The target is a DNA-binding helix-turn-helix protein from Actinomycetes.

Target sequence: MTLNREQALQAFAEPRRRVILELVAENELPAGQISSQFSDVSASAVSQHLRVLKDVGLLVERRDGARRLYRADTDALEELRSYLNDLWASSLKVAQSITEAEHRGDADEQREVG

Starting minibinder sequence: SKEFVELTAMVTFLYAVAEVVKTKNLTKEDFEALRNLMKKAKAIIKEVIRENEGDSSDEILRKIRRKIEETIRSDPELEKIFQ

The two are predicted to dock like this:
């Protein structure tokens, strides 16, 4: 299943969407049952969270007659984890590049052919 | 699952670091301290998950957050960065 990785990361960073994903990580639940877990969030707001999670690829929807059942996409979550490991390394690389540029800009003892 | 807890811990930590990098004027020394924290945080996440397989996801995440916060408090440069 193809994951929109950047949007999936942003979707996953929202705490309520993480609660939803955890609720349906090992269980398939209908929207009403998911909504009932939130006393201070409207059913329409939960429905929007479900749509966002489905659209970014973290949630799978299945029709069961007239109702819809939701489950976390385990493969997509693993793909997101892989993407985060890459982002983690990229953050260190960006910081390293900034440090090297500052050091080179103030020194003339090392003239690099460039 | 352990993968879900790891993912949650990684995302919340990375967003905290990204916020600091975005909003603060960091020196070369600050970036080096953050780089070391990134290494320690990854080790902490893996270690806590491995050592507490019987705990709930919330308990494991709370322990991870506490250990990372302790690491930050033990380093004056990091403590200043994350004020």
């Amino acid at each position: 299943m193809t994951l929109n990785r950047e949007q999936a990361l942003q979707a996953f960073a929202e705490p309520r969407r993480r609660v939803i994903l955890e609720l349906v990580a090992e269980n398939e639940l209908p929207a009403g049952q998911i909504s009932s877990q939130f006393s201070d969030v409207s059913a329409s707001a939960v429905s929007q969270h479900l749509r966002v999670l489905k659209d970014v690829g973290l949630l799978v929807e299945r029709r069961d007659g007239a109702r819809r059942l939701y489950r976390a996409d385990t493969d997509a979550l693993e793909e997101l984890r892989s993407y985060l490991n890459d982002l983690w390394a990229s953050s260190l690389k960006v910081a390293q590049s900034i440090t090297e540029a500052e050091h080179r800009g103030d020194a003339d003892e090392q003239r690099e052919v460039g | 699952s352990k993968e879900f807890v790891e993912l949650t811990a990684m995302v919340t930590f990375l967003y905290a670091v990204a916020e600091v990098v975005k909003t603060k004027n960091l020196t070369k020394e600050d970036f080096e301290a953050l780089r070391n924290l990134m290494k320690k945080a990854k080790a902490i996440i893996k270690e806590v998950i491995r050592e507490n397989e019987g705990d709930s996801s919330d308990e494991i995440l709370r322990k991870i957050r506490r250990k990372i916060e302790e690491t930050i408090r033990s380093d004056p440069e990091l403590e200043k960065i994350f004020q």

Every structure and binding outcome described here is a computational prediction, not a measurement.

Q: Does Y15->L + K28->R strengthen the binder's predicted hold on the target?

A: No, predicted binding stays about the same, and the starting design remains the running best. In the binder's first helix, leucine 15 keeps tyrosine's contact with target A13 but loses target L9. In its second helix, arginine 28 gives up lysine's contact with target T99. Neither lost contact seems essential.

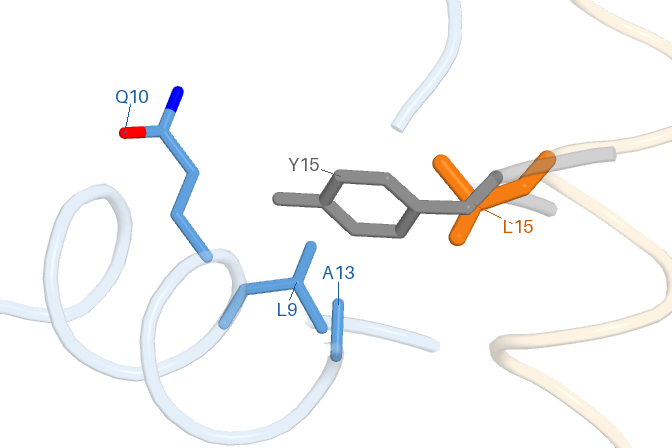
Y15->L beside target L9, Q10 and A13, with the old side chain gray, the new one orange and target residues blue. Throughout, dashed lines are the polar contacts of just the one model drawn; the description keeps to bonds found in a majority of the models.

Q: Any predicted binding penalty from E3->L + T8->S?

A: None; it's a predicted bonus, and this candidate becomes the running best. Glutamate 3 has no stable partner, whereas leucine nestles against target L77, E78 and R81. Serine 8 only grazes target F12 and R18, where threonine rests against that arginine. Added nonpolar packing near the start of the first helix is a plausible cause, though the substitutions are not tested separately.

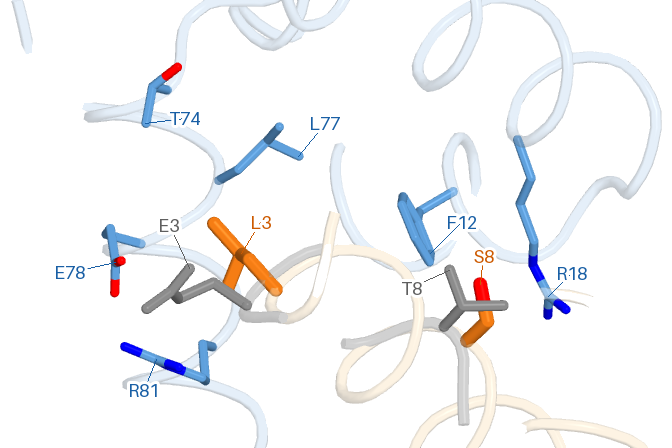
E3->L + T8->S with target F12, R18, L77, E78 and R81.

Q: Is the binder expected to bind worse after E6->K + M10->E than the running best does?

A: Yes, it is predicted to bind far worse. In the first helix, lysine 6 replaces a salt bridge to target R81 with a like charge. Glutamate 10 keeps methionine's contact with target W88 but loses target L84 and N85. Repulsion and lost packing may both contribute.

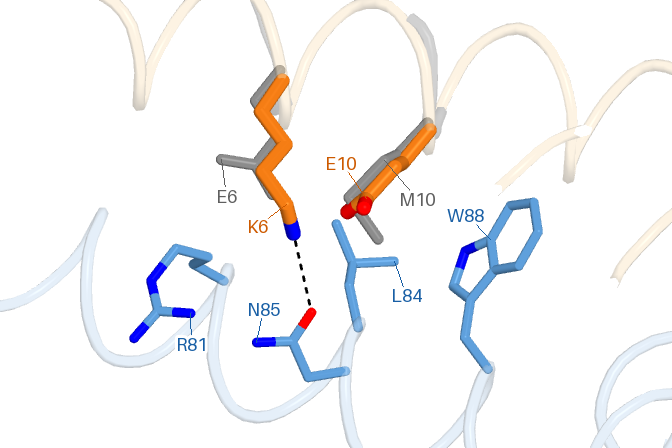
E6->K + M10->E with target R81, L84, N85 and W88.

Q: Does L7->Y + L26->N strengthen modelled binding?

A: No, modelled binding gets much weaker. Leucine 7, in the first helix, sits among target F12, L77, L80 and R81. Tyrosine meets target F12 and L84 instead, and binder L3 loses its packing, suggesting that the ring fits this site poorly. In a binder loop, asparagine 26 loses a faint contact with target E102.

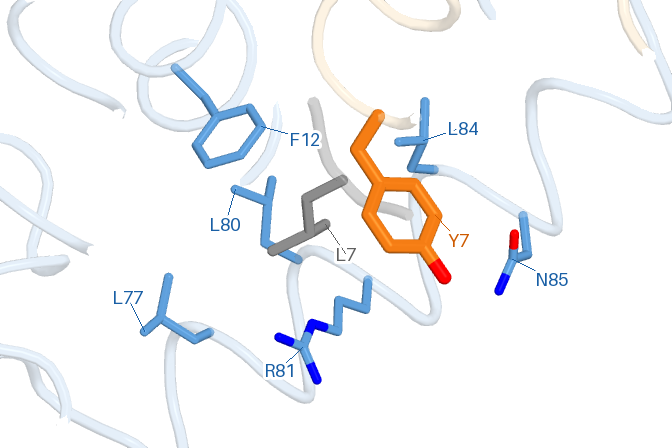
L7->Y among target F12, L77, L80, R81 and L84.

Q: Does R35->V carry any computed binding penalty?

A: None; computed binding improves, and the substitution is carried forward. Arginine 35, in the second helix, lies against target L92, while valine also reaches target A95 and Q96. Binder E32 now meets target T99, and binder A41 and I45 meet target W88, although binder M38 leaves that ring and binder K28 loses a salt bridge to target D106. A compact nonpolar side chain probably lets this helix settle more snugly.

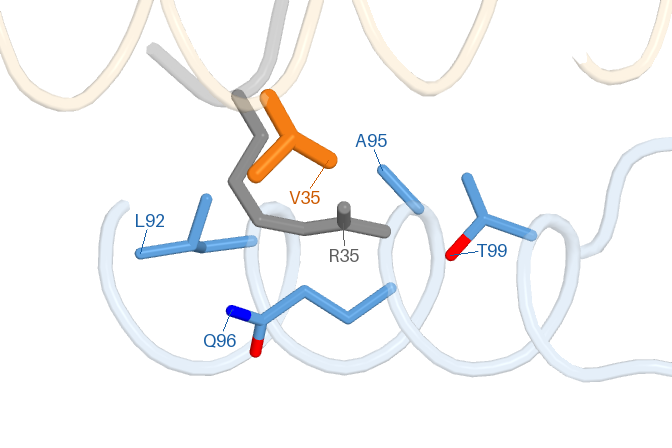
R35->V with target L92, A95, Q96 and T99.

Q: After M10->K + T12->D, is predicted binding worse than that of the running best?

A: No, it is predicted to be better, and both substitutions are kept. Lysine 10 gives up methionine's contact with target L84, but stays against target W88 and hydrogen-bonds to target N85. Nearby, aspartate 12 turns threonine's glancing contact with target R18 into a salt bridge. Either polar pairing could account for the gain.

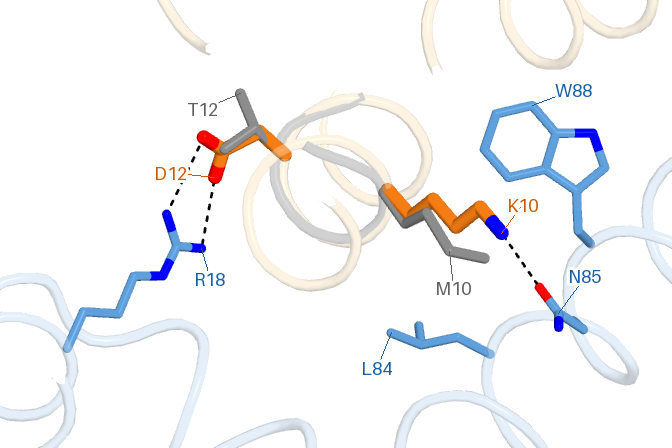
M10->K + T12->D with target R18, L84, N85 and W88.

Q: Is L7->S + L14->A predicted to strengthen binding?

A: No, predicted binding weakens sharply. Serine 7 retains only target F12 from leucine's pocket, and alanine 14, farther along the first helix, no longer reaches target L87 or W88. Binder L3 also loses its contacts. Both replacements seem too small to cover the nonpolar surface that the leucines bury.

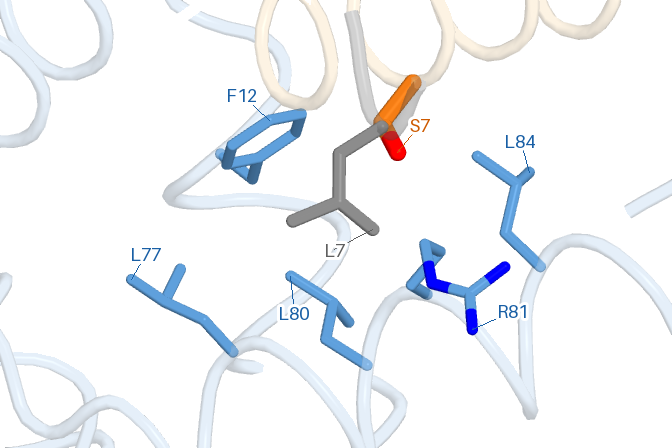
L7->S among target F12, L77, L80, R81 and L84.

Q: Any modelled binding penalty from L7->Y alone?

A: Yes, the modelled penalty is large. Tyrosine keeps target F12 and R81 but loses target L77 and L80, and binder L3 again comes away. New packing by binder F4 does not compensate. This candidate isolates position 7, and the likely reason is that a bulky ring with a polar tip cannot fit where leucine does.

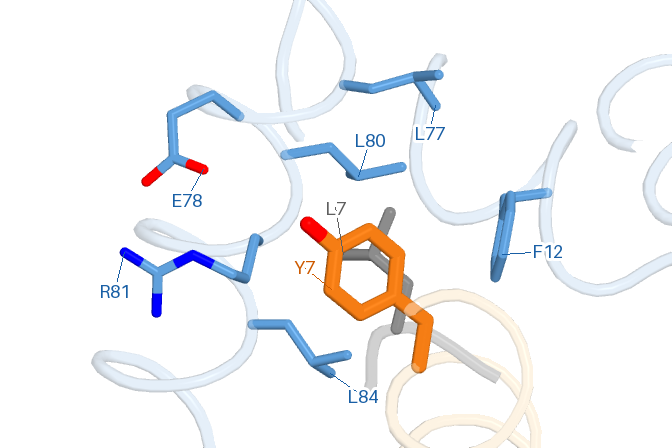
L7->Y with target F12, L77, E78, L80, R81 and L84.

Q: Does K28->R + A41->P make a worse predicted binder than the running best?

A: Yes, it is predicted to bind worse. Where lysine 28 only skims the surface, arginine forms a salt bridge with target E102 and hydrogen bonds to target H103 and the backbone of target T99. Proline 41 touches target W88 as alanine does, but binder L14, F31 and I45 each lose packing. Proline may distort the second helix enough to outweigh the new bonds.

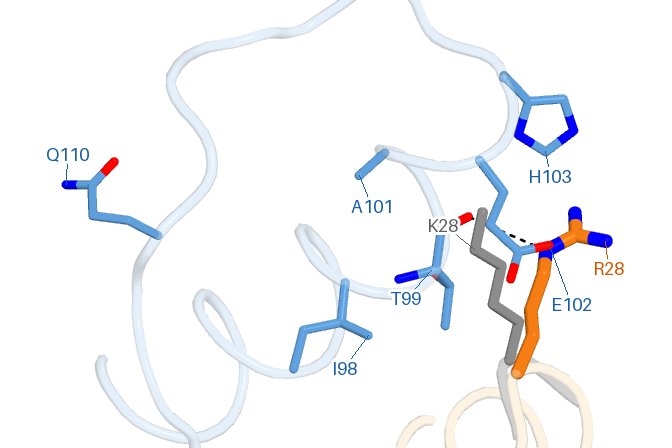
K28->R near target T99, A101, E102 and H103.

Q: Does F31->L + K39->L strengthen computed binding?

A: No, computed binding gets weaker. In the second helix, phenylalanine 31 spans target A95 and I98, while leucine reaches only the latter. Leucine 39 sits more firmly against target L92 than lysine does, so the lost aromatic coverage is the likelier cause.

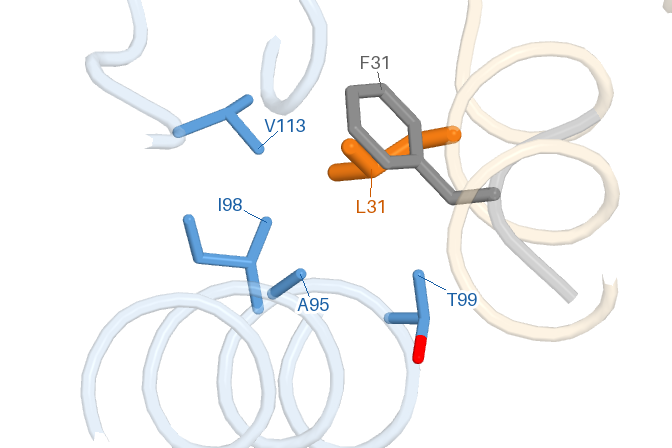
F31->L beside target A95, I98 and T99.

Q: Is any binding penalty expected from F4->I + V11->A?

A: None; a bonus is predicted, and this candidate becomes the running best. In the first helix, isoleucine 4 keeps phenylalanine's contacts with target F12 and E22, and trades target R18 for the nonpolar target L21 and L77. Alanine 11 keeps target L84 but loses valine's contacts with target L9, F12 and A13. Binder L7 and S8 gain packing, so the smaller side chains may together seat the helix better.

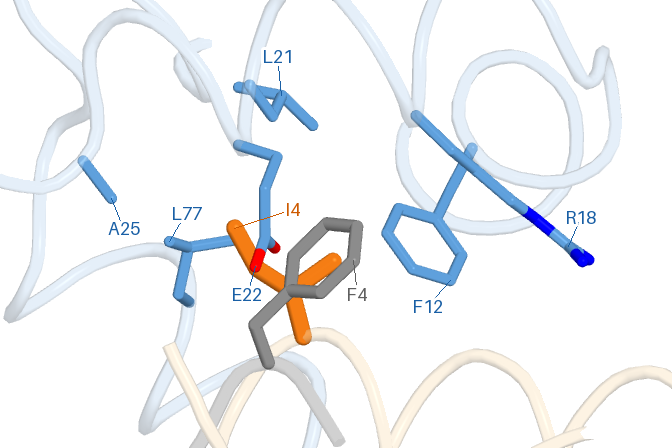
F4->I with target F12, R18, L21, E22 and L77.

Q: With L3->R + I4->R, is the binder predicted to bind worse than the running best?

A: Yes, it is predicted to bind far worse. The candidate cannot be placed reliably on the target, so its contacts are unknown. Leucine 3 and isoleucine 4 cover a patch that includes target F12, L21 and L77. Long, positive side chains presumably suit that greasy surface poorly, especially with target R81 nearby.

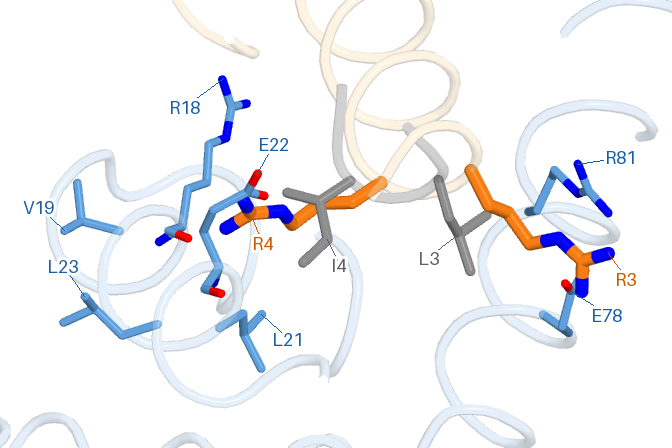
L3->R + I4->R laid onto the earlier design's pose, near target R18, L21, E22, E78 and R81.

Q: Does D12->Q + L14->V tighten predicted binding?

A: No, predicted binding gets much weaker. Neutral glutamine 12 loses the salt bridge to target R18, and valine 14 keeps target W88 but falls short of target L87. Binder I4, L7 and S8 also lose some packing. The missing charge and the shorter side chain may both loosen the first helix.

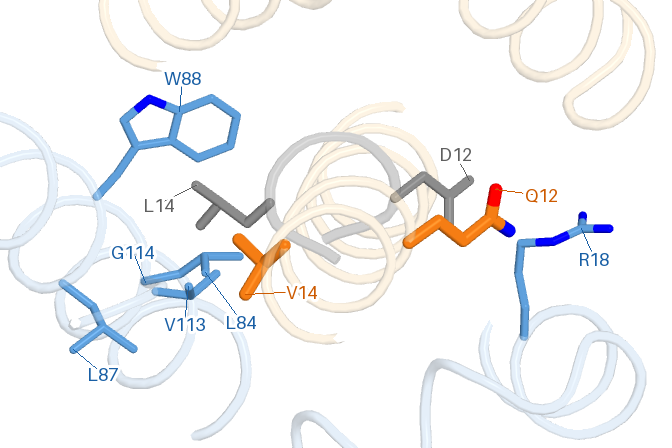
D12->Q + L14->V with target R18, L84, L87 and W88.

Q: Any computed binding penalty from F13->M + L14->F?

A: Yes, there is a computed penalty. Methionine 13 preserves phenylalanine's contact with target W88. Phenylalanine 14 keeps target L87 but shifts from target W88 to target L84, which binder L7 and A11 no longer touch. The larger ring may crowd its first-helix neighbors, though position 13 could also contribute.

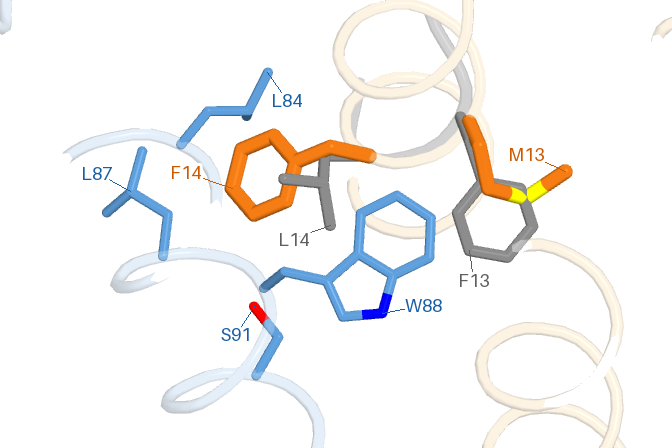
F13->M + L14->F with target L84, L87, W88 and S91.

Q: Is modelled binding worse after F13->S + F31->M than in the running best?

A: Yes, modelled binding is worse. Serine 13 still touches target W88 but offers much less surface than phenylalanine. Methionine 31 keeps target A95 and loses target I98. Removing either aromatic ring could explain the decline.

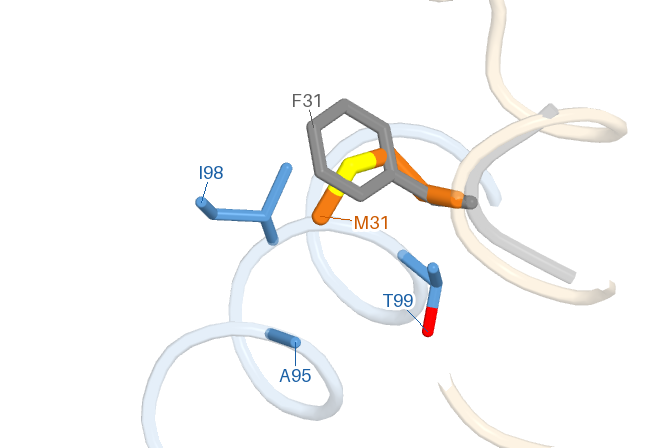
F31->M beside target A95, I98 and T99.

Q: Is K39->L + A41->G expected to strengthen binding?

A: No, predicted binding stays about the same, so neither substitution is kept. Leucine 39 firms up lysine's faint contact with target L92, while glycine 41 retains only a trace of alanine's contact with target W88. These second-helix changes may cancel, or both may matter little.

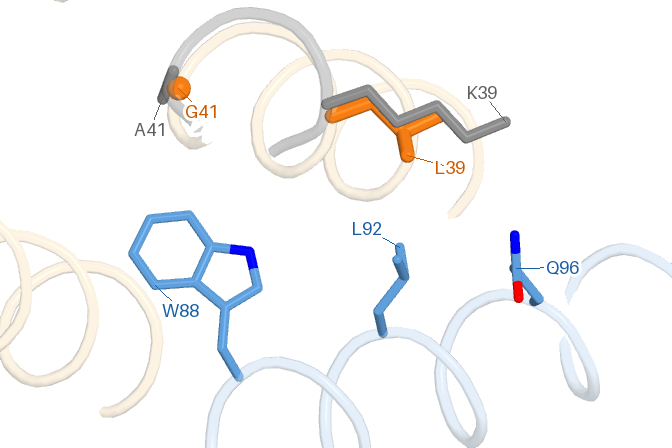
K39->L + A41->G with target W88, L92 and Q96.

Q: Does I4->L bring any predicted binding penalty?

A: None is predicted, and no bonus either, so isoleucine stays. Both side chains lie against target F12, L21, E22 and L77. The patch appears to accept either branching pattern in a nonpolar residue of this size.

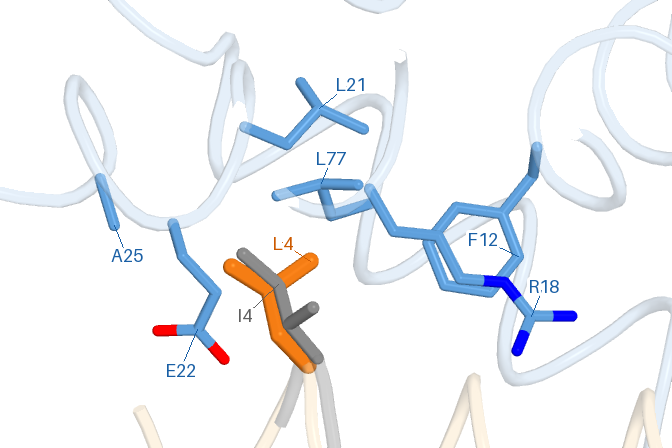
I4->L with target F12, L21, E22 and L77.

Q: After D12->N + L14->F, is the binder expected to bind worse than the running best?

A: Yes, it is predicted to bind worse. Asparagine 12 replaces the salt bridge to target R18 with a hydrogen bond. Phenylalanine 14 keeps target L87 and W88 and adds target L84, which binder L7 and A11 again lose. Lost charge, crowding or both may be responsible.

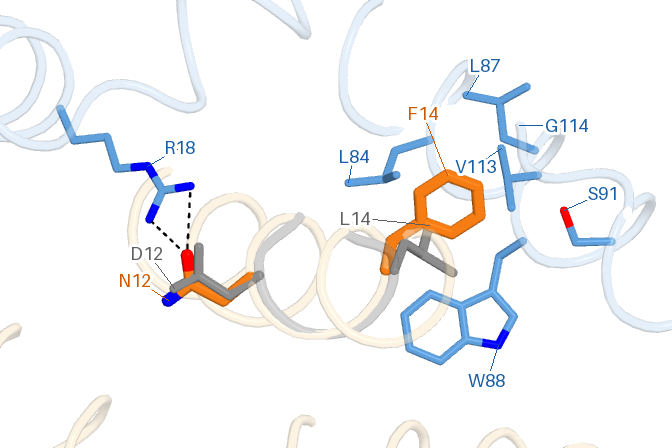
D12->N + L14->F with target R18, L84, L87 and W88.

The best design overall carries E3->L + F4->I + T8->S + M10->K + V11->A + T12->D + R35->V. It is predicted to bind far better than the starting design, with a confidently modelled interface.

Final sequence: SKLIVELSAKADFLYAVAEVVKTKNLTKEDFEALVNLMKKAKAIIKEVIRENEGDSSDEILRKIRRKIEETIRSDPELEKIFQ

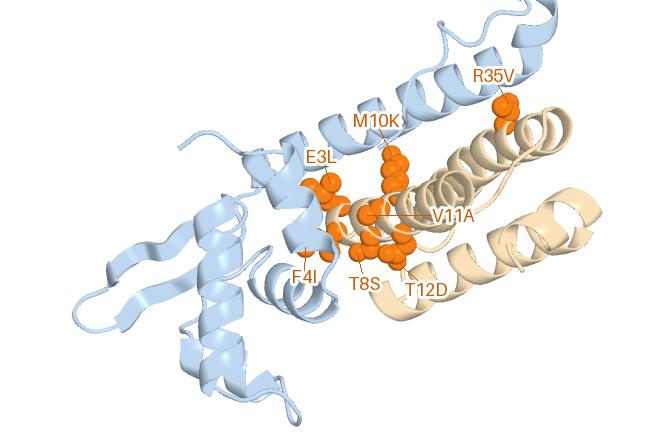
The final complex, with the target pale blue, the binder pale orange and side chains that differ from the start as orange spheres.

The predictions favor medium-sized aliphatic side chains at binder positions 3, 4 and 7, covering the surface around target F12, L21, L77 and L80. Leucine 7 has the most direct support, while position 4 accepts isoleucine or leucine. Farther along, they favor leucine 14 against target L87 and W88, and accommodate small residues at binder positions 8 and 11. The preferred polar pairings are binder E6 with target R81, binder D12 with target R18, and binder K10 with target N85.

In the second helix, the predictions favor compact valine 35 against target L92, A95 and Q96, and phenylalanine 31 across target A95 and I98. Both helices gather around target W88, including binder F13, A41, K42 and I45.

They disfavor arginines at binder positions 3 and 4, lysine at 6, tyrosine or serine at 7, neutral residues at 12, smaller or bulkier residues at 14, loss of the rings at 13 and 31, and proline at 41. Most of these preferences come from paired substitutions, so they are less certain than the predicted benefit of valine 35 and the predicted cost of tyrosine 7.